Designing a nanobody against a DUF493 protein

At the very end of the target's chain sits a leucine, which offers a binder both a greasy side chain and backbone oxygens that can accept hydrogen bonds. The target was a DUF493 domain-containing protein from Bacteroidota, possibly just one domain of it, and the binder was a nanobody. All the structures and binding effects here were computed rather than measured, and may be mistaken.

The target's sequence was: MNAKFDLSSFREKLDAHSSFPTLYMFKFIVPKGKENQLASLLPNNEMKLKASSKGTYISATIQVMMPSSDAIIDVYLRASKIDGVIAL

The starting nanobody was: QVQLVESGGGVVQPGRSLRLSCAASGFTLSDYSLGWYRQAPGKQRELVASIAVITGITNYADSVKGRFTISRDNSKNTMYLQMNSLKPEDTAVYYCATASEGGGDPFDYWGQGTQVTVSS

Predicted starting complex, target first:
């Protein structure tokens, strides 16, 4: 089954918790070298990056004014297609 | 003490299946994003499968899609990797890992690894 069904509950939580537009904080772990692919999902937004102690993985934090729960979900779905990216 | 302990590795012939387990103690696994990683000799560690805590989305490396399934059983505080149709290219040490927003390192906890060898 695709991830669309699993996200209905997440959408309801977003709608219940937020008045849109809202400042939303995305946090991901990315492998080193994948940060630009992640950045392209949210252009014109500053990513704060923190490397792991070995430098193999990067924690990326992005605060973005998001217009709707659907827009937030789209970011997570598109990020999930980047090899090695995990949402937090 | 906080631990992740992998088990279920072994030597199998191509086309066979293995199920890896990752038992967590000292913390609640369901509060974390979950990942299975693997590292073959001379290669970089790569993400094989994951569950994102915020969304519940599972994801897979292209090389294992359709063959591997990540899952978890919160009552046993354990996550699993079901590996079907194993190929020699799947030979690696497999690690489980957890991550949350709050750590100083991107990953909070790693297991010690379990060897999977696929050979005829």
């Amino acid at each position: 089954m695709n991830a669309k069904f699993d996200l209905s509950s997440f959408r309801e939580k977003l709608d219940a918790h937020s008045s849109f537009p809202t400042l939303y904080m995305f946090k991901f772990i990315v492998p080193k070298g994948k940060e630009n692919q992640l950045a392209s999902l949210l252009p014109n937004n500053e990513m704060k990056l923190k490397a792991s102690s070995k430098g193999t993985y990067i924690s990326a934090t992005i605060q973005v004014m998001m217009p709707s729960s659907d827009a937030i979900i789209d970011v997570y779905l598109r990020a999930s297609k980047i090899d090695g990216v995990i949402a937090l | 003490q906080v631990q992740l302990v992998e088990s279920g590795g072994g030597v199998v012939q191509p086309g066979r299946s293995l199920r890896l387990s990752c038992a967590a103690s000292g913390f609640t696994l369901s509060d974390y994003s979950l990942g299975w990683y693997r590292q073959a000799p001379g290669k970089q560690r790569e993400l094989v499968a994951s569950i994102a805590v915020i969304t519940g989305i599972t994801n897979y490396a292209d090389s294992v899609k359709g063959r591997f399934t990540i899952s978890r059983d919160n009552s046993k505080n354990t996550m699993y990797l079901q590996m079907n149709s194993l190929k020699p290219e799947d030979t690696a040490v497999y690690y489980c890992a957890t991550a949350s927003e709050g750590g100083g390192d991107p990953f909070d906890y790693w297991g010690q690894g379990t060897q999977v060898t696929v050979s005829s």

Residues are numbered sequentially along each chain, with no antibody numbering scheme. At the start, the binder's CDR2 loop lay against that terminal leucine, L88, its neighbour A87, and the target's helical residues F10, Y76 and S80. CDR3 covered the target's strand residues K27, I29, Y57 and S59 and reached a loop at S52 and S53. The framework also took part, touching the target's Y57, G84 and I86. A script chose the swaps, always making them on the best design so far.

Engagement of the target by the S33R and D105K variant was predicted to fall sharply. The binder's S33 had hydrogen-bonded to the backbone of target A87, and its D105 to target S53. Long, positive side chains may have fitted poorly where short ones had been, but the variant could not be placed reliably enough to tell.

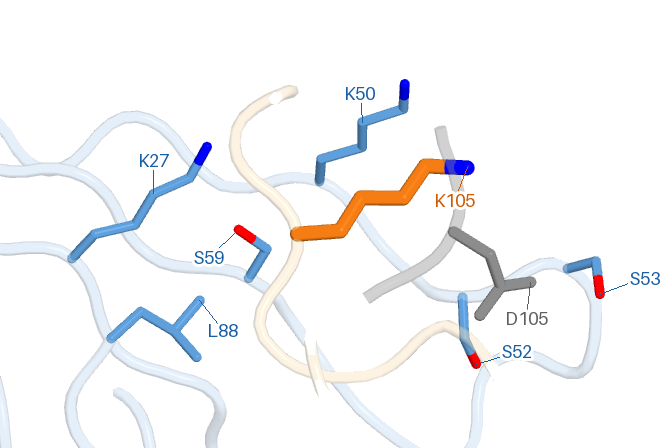
D105K, with the variant laid onto the earlier pose, shows the old side chain in gray, the new in orange, and target residues including K50, S52 and S53 in blue. Throughout, dashed lines are the polar contacts of just the one model drawn; a bond that most other predictions lack is treated as absent in the text.

For the variant with S33T and G102Y, predicted affinity was lower than for the starting design. Threonine kept the bond to target A87 and added contact with I86, while the tyrosine found no lasting partner. Other contacts formed too, but binder I54 came away from target Y76. These mixed changes did not clearly explain the decline.

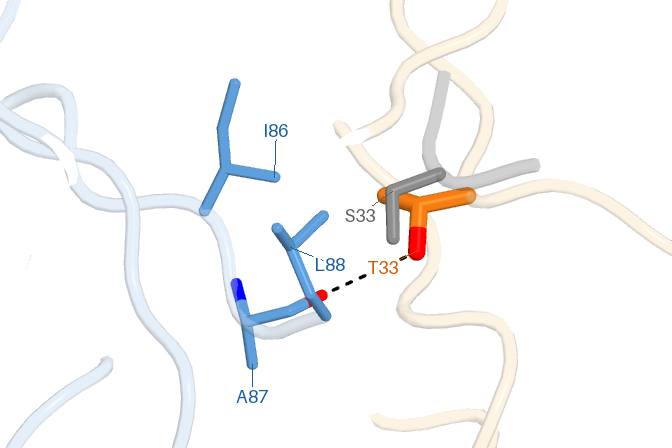
S33T is shown beside target I86, A87 and L88.

Once G56R and N59H were in the sequence, computed affinity was far lower. Binder G56 had only grazed target D6, whereas N59 had hydrogen-bonded to the backbone of target S80. No dependable structure emerged, so a loss of glycine's flexibility and a poorly fitting histidine ring both remained guesses.

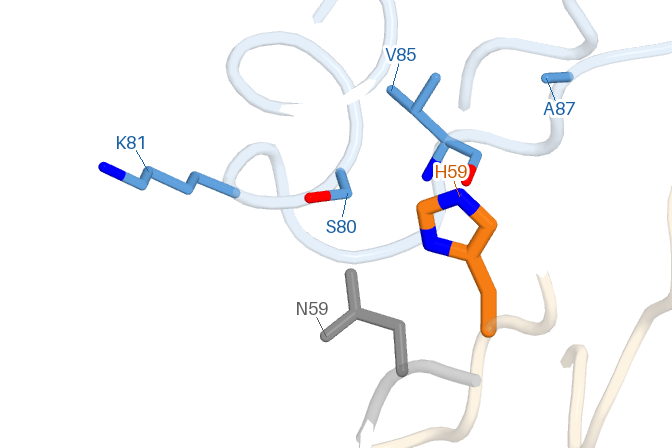
N59H is shown with target S80, K81, V85 and A87.

Modelled engagement by the V53A and E101D variant waned. The shorter acid formed a salt bridge with target K27, but alanine gave up valine's contact with target L88, and binder I54 again left target Y76. The lost hydrophobic packing may have outweighed the new charge pair.

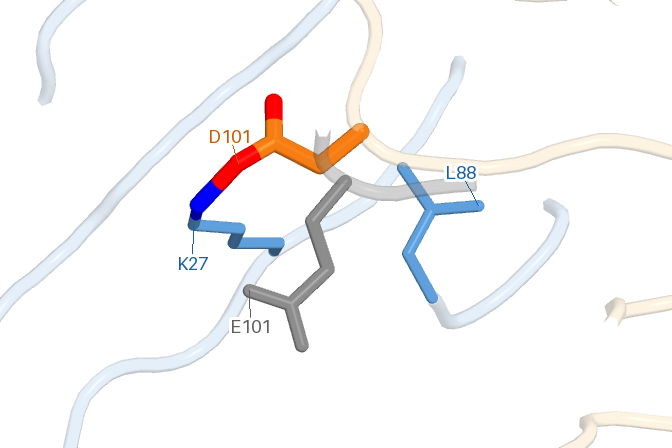
E101D is shown near target K27 and L88.

The I54M and D105H variant had about the same predicted affinity as the starting design. Methionine still lay against target F10 and L88, though no longer Y76, and histidine let go of target S52 and S53. Unless one swap compensated for the other, the aspartate's hydrogen bonds to that loop were apparently dispensable.

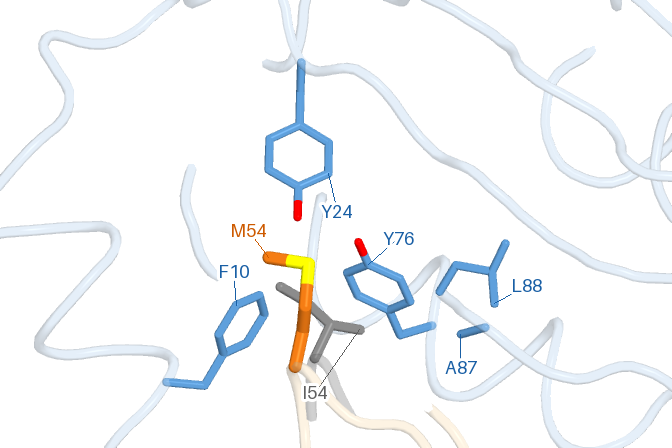
I54M is shown among target F10, Y24, Y76, A87 and L88.

With S100D and F107Y in place, affinity was expected to be much lower. Binder S100 had brushed target L88, and F107 had rested on target I29 and Y57. An acid near the chain's end or a hydroxyl on that greasy patch could have been unwelcome, but the variant's position was too uncertain to say.

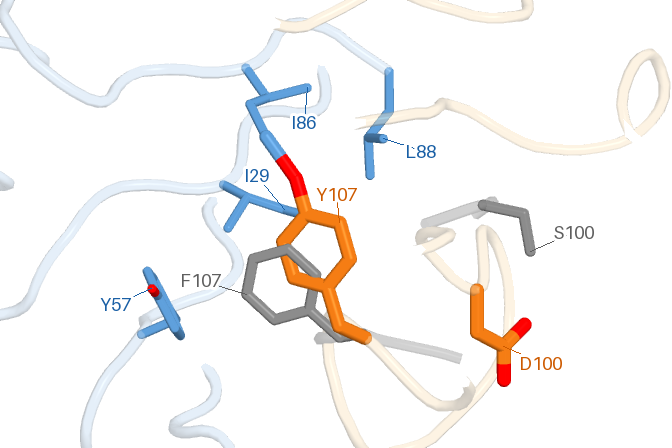
F107Y and S100D are shown with target I29, Y57, I86 and L88.

Engagement by the N59Q, S100Y and P106S variant was predicted to weaken. Glutamine reached target A3, F5 and the backbone of V85, but the tyrosine hardly met target I29, and serine lost proline's contacts with target I29, S52 and S59. The binder shifted, and its L47 and S50 came off target I86, so the cost may have been spread across the interface.

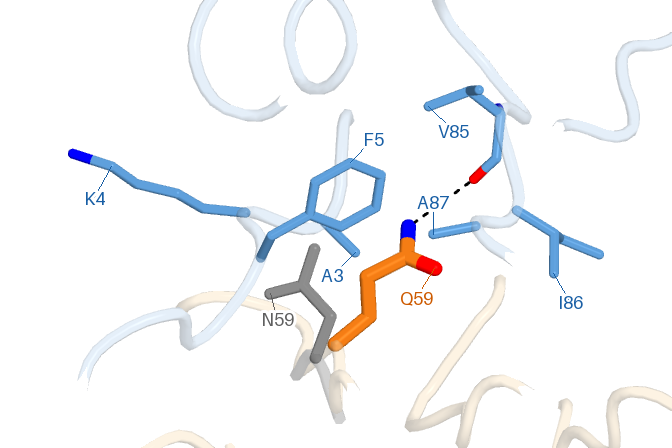
N59Q is shown near target A3, F5 and V85, with the old binder laid onto the new pose.

For the E101D and P106V variant, predicted affinity was higher than for the starting design. Valine kept proline's contacts with target I29, S52 and S59. The aspartate stayed against target K27 and bonded to it through its own backbone, while the backbone of binder G103 gained a bond to target K50. Removing the rigid proline may have let CDR3 settle without sacrificing a nonpolar side chain. Both swaps were carried forward into the best design so far.

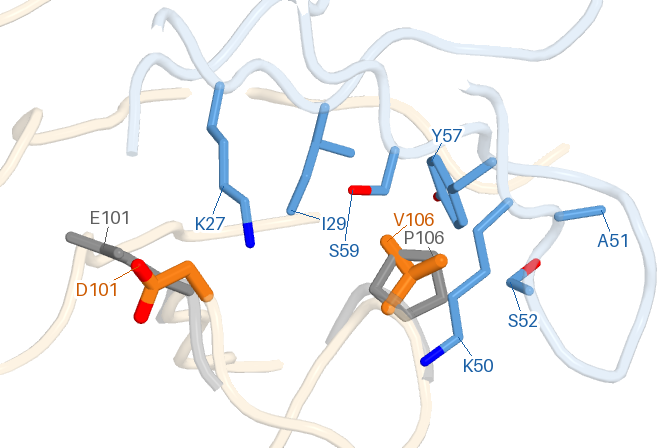
P106V and E101D are shown with target K27, I29, K50, S52 and S59.

Once T55F and F107M were added, computed affinity dropped steeply. Binder T55 had nestled against target F10 and Y76, where a phenyl ring may have been too bulky, and methionine removed the flat ring that had met target I29 and Y57. There was no trustworthy structure against which to check either idea.

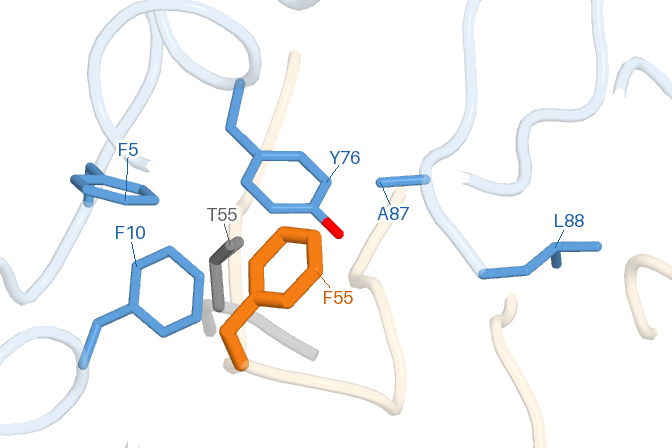
T55F is shown among target F5, F10 and Y76.

Predicted engagement by the T55I and D101G variant stayed about level. Isoleucine retained target F10 and Y76 and added L7. Glycine kept the backbone bond to target K27 but lost the packing there, and binder D62 came close to the like-charged target D83. Gains and losses may have cancelled, and neither swap was kept.

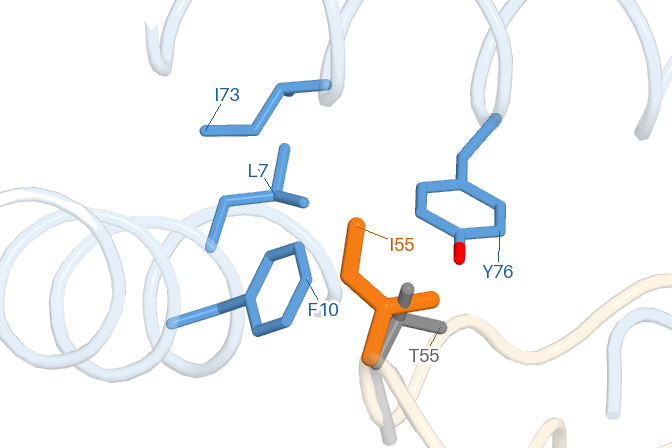
T55I is shown with target L7, F10, I73 and Y76.

The variant with I54R, N59I and G102Y had higher predicted affinity than the best design so far. Arginine left target F10 and Y76 to hydrogen-bond with the backbones of M25 and L88, a job suited to its long reach and several donors. At binder position 59 the trade ran the other way: isoleucine gave up the bond to target S80 and packed among M1, A3, S80 and V85. The tyrosine made no stable contact, so the CDR2 changes were the likelier causes, though neither was isolated. All three swaps were carried forward.

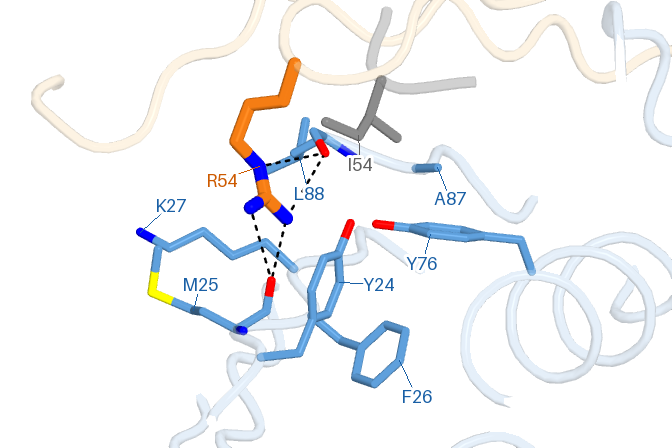
I54R is shown with target M25, K27, Y76, A87 and L88.

After T58S and D105W went in, modelled affinity was essentially unchanged. Serine preserved the backbone-to-backbone bond with target K4 but lost threonine's side-chain bond. Tryptophan leaned on target S52 without bonding to S53, again suggesting some tolerance at that loop. Contacts elsewhere came and went, and the swaps were left behind.

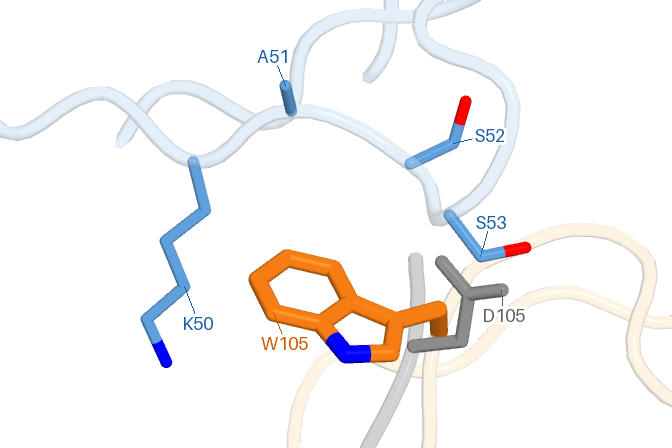
D105W is shown beside target K50, A51, S52 and S53.

Engagement by the A52V and F107Y variant was predicted to wane greatly. Valine still touched target A87 and L88, but tyrosine held only target I86, losing phenylalanine's contacts with I29 and Y57. The binder moved, separating its Y37 from target Y57 and its L47 from target M1. Extra bulk at either position could have displaced it.

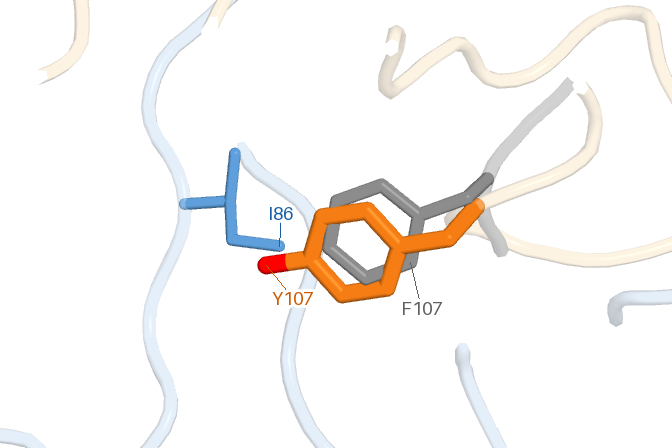
F107Y is shown with target I86, with the old binder laid onto the new pose.

For the A52L, I57E and D105Y variant, computed affinity lay far below that of the best design so far. Binder A52 had fitted against target A87 and L88, I57 against target F5, F10 and Y76, and D105 against the target's serine loop. Crowding at the chain's end and a charge among aromatic rings were plausible causes, though no reliable arrangement was found.

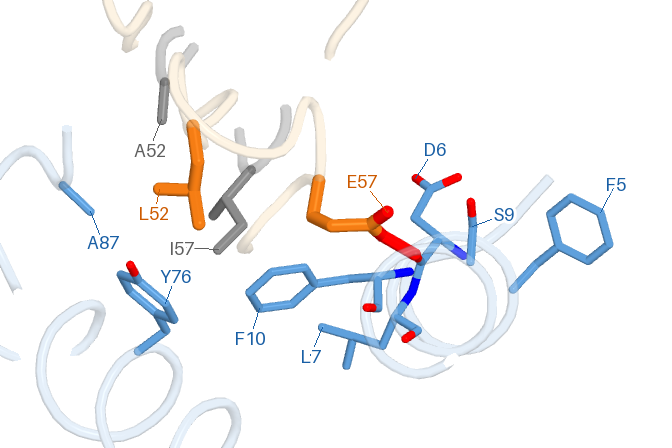
I57E and A52L are shown with target F5, F10, Y76 and A87.

Once T55S, V106I and F107D were present, predicted affinity was lower. Serine kept target F10 but lost Y76. Isoleucine met target I29 and Y57 while giving up K50, A51, S52 and S59, and aspartate held none of the phenylalanine's partners. Thinner nonpolar coverage of both helix and sheet probably contributed.

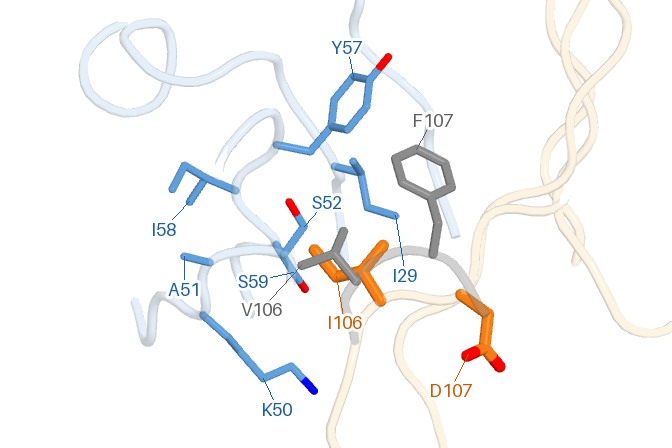
V106I and F107D are shown with target I29, K50, S52, Y57 and S59.

Modelled engagement by the T58E and G104D variant intensified. Glutamate kept the backbone pairing with target K4 and now lay against that lysine, replacing threonine's side-chain bond. Aspartate lost glycine's backbone bond to target K50 and only skimmed it. Placing acids near lysines may have improved the charge match, although neither formed a salt bridge. Both swaps were carried forward.

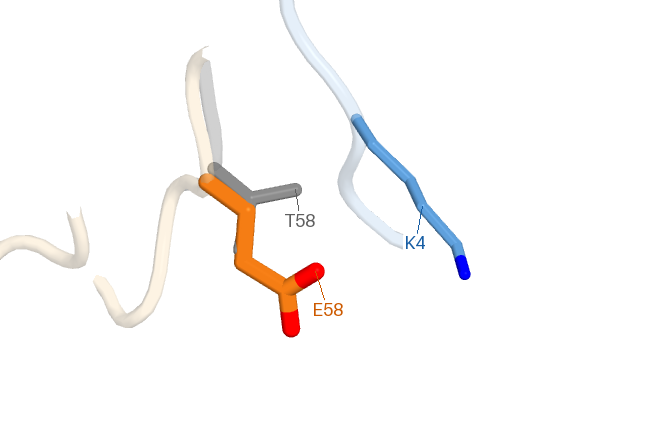
T58E is shown beside target K4.

The I59N and F107Y variant had lower predicted affinity than the best design so far. The restored asparagine made only glancing contact with target M1, A3, S80 and V85, where isoleucine had fitted closely. Tyrosine kept target I29 and Y57 but lost I86. Each swap added polarity to a largely nonpolar contact, and either could have been responsible.

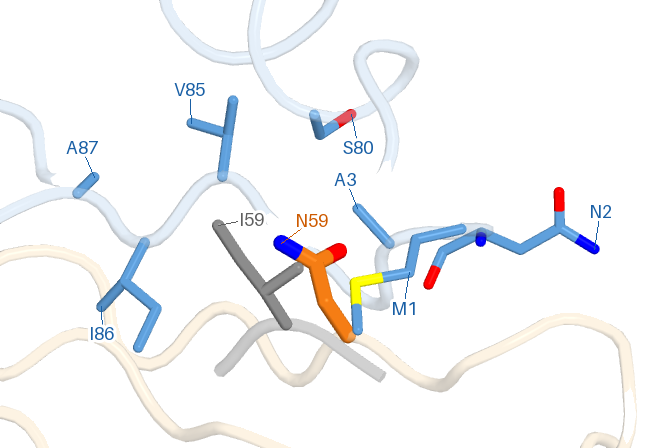
I59N is shown among target M1, N2, A3, S80 and V85.

With T55I, I57W and D105A in the sequence, affinity was expected to be far lower. Isoleucine kept target F10 and Y76, tryptophan added target A3 to F5 and Y76, and alanine released target S52 and S53. Elsewhere, binder Y37 lost target I86 and binder A52 lost target L88. Since T55I and other swaps at 105 had appeared in neutral variants, the bulky tryptophan was a reasonable but unproven suspect.

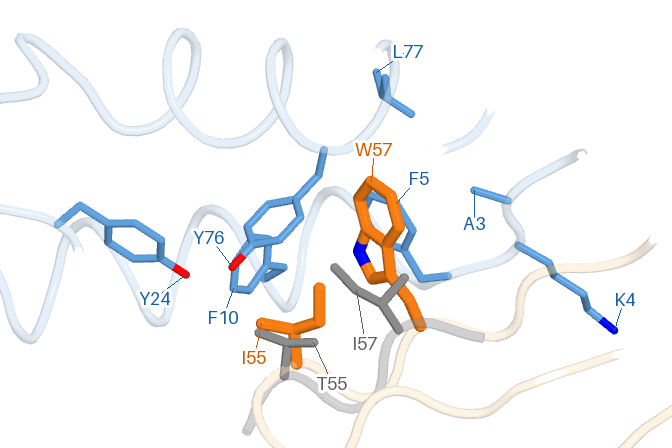
I57W and T55I are shown with target A3, F5, F10 and Y76.

Engagement by the S33M and R54A variant was predicted to fall a long way. Methionine kept contact with target L88 and added I86, but alanine lost all of arginine's contacts, including the bonds to the backbones of target M25 and L88. That suggested an anchoring role for the arginine, although every variant that enlarged binder S33 had also fared worse.

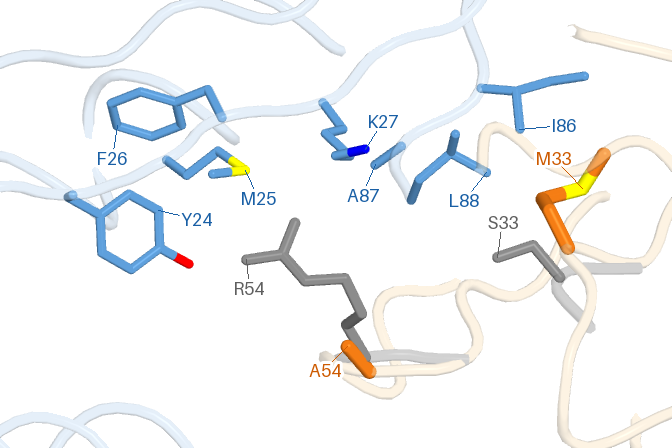
R54A and S33M are shown with target M25, I86, A87 and L88.

The best design overall carried I54R, T58E, N59I, E101D, G102Y, G104D and P106V. Its interface was modelled with confidence, and its predicted binding was far better than the starting nanobody's.

Its sequence was: QVQLVESGGGVVQPGRSLRLSCAASGFTLSDYSLGWYRQAPGKQRELVASIAVRTGIEIYADSVKGRFTISRDNSKNTMYLQMNSLKPEDTAVYYCATASDYGDDVFDYWGQGTQVTVSS

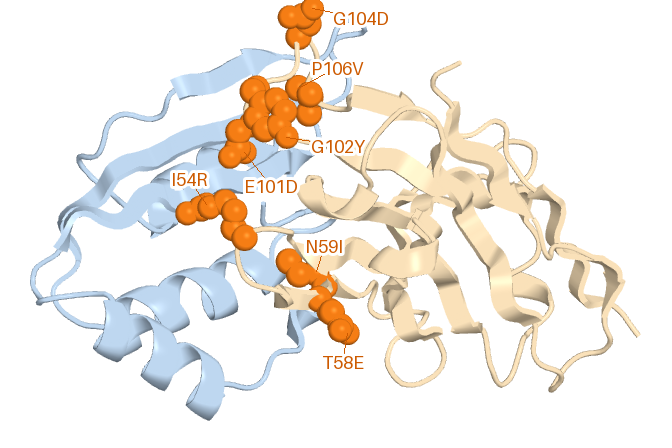
The whole final complex is shown with the target in pale blue, the binder in pale orange, and side chains that differ from the start as orange spheres.

So what did this target want from a binder? Swaps always came in groups, which made each preference an inference. In CDR2, the predictions favored an arginine at 54 to bond with the backbones of target M25 and L88, and an isoleucine at 59 to fit among target M1, A3, S80 and V85. On either side of that isoleucine, binder E58 and Y60 paired backbone to backbone with target K4 and N2. Small residues suited binder positions 33 and 52, close to the target's terminus, while modest, branched ones at 55 and 57 suited the aromatic patch of target F5, F10 and Y76.

In CDR3, the predictions favored valine at 106 and phenylalanine at 107 over the surface around target I29, with framework Y37 and L47 helping to cover target I86. Acids at binder positions 58, 101 and 104 sat near target K4, K27 and K50, although a variant lacking the acid at 101 held level, as did some lacking the one at 105. The changes to avoid, as far as the predictions went, were added bulk at binder positions 33 and 52, a large ring at 55 or 57, a charge at 57, removal of the arginine at 54, and every replacement tried for F107, even tyrosine.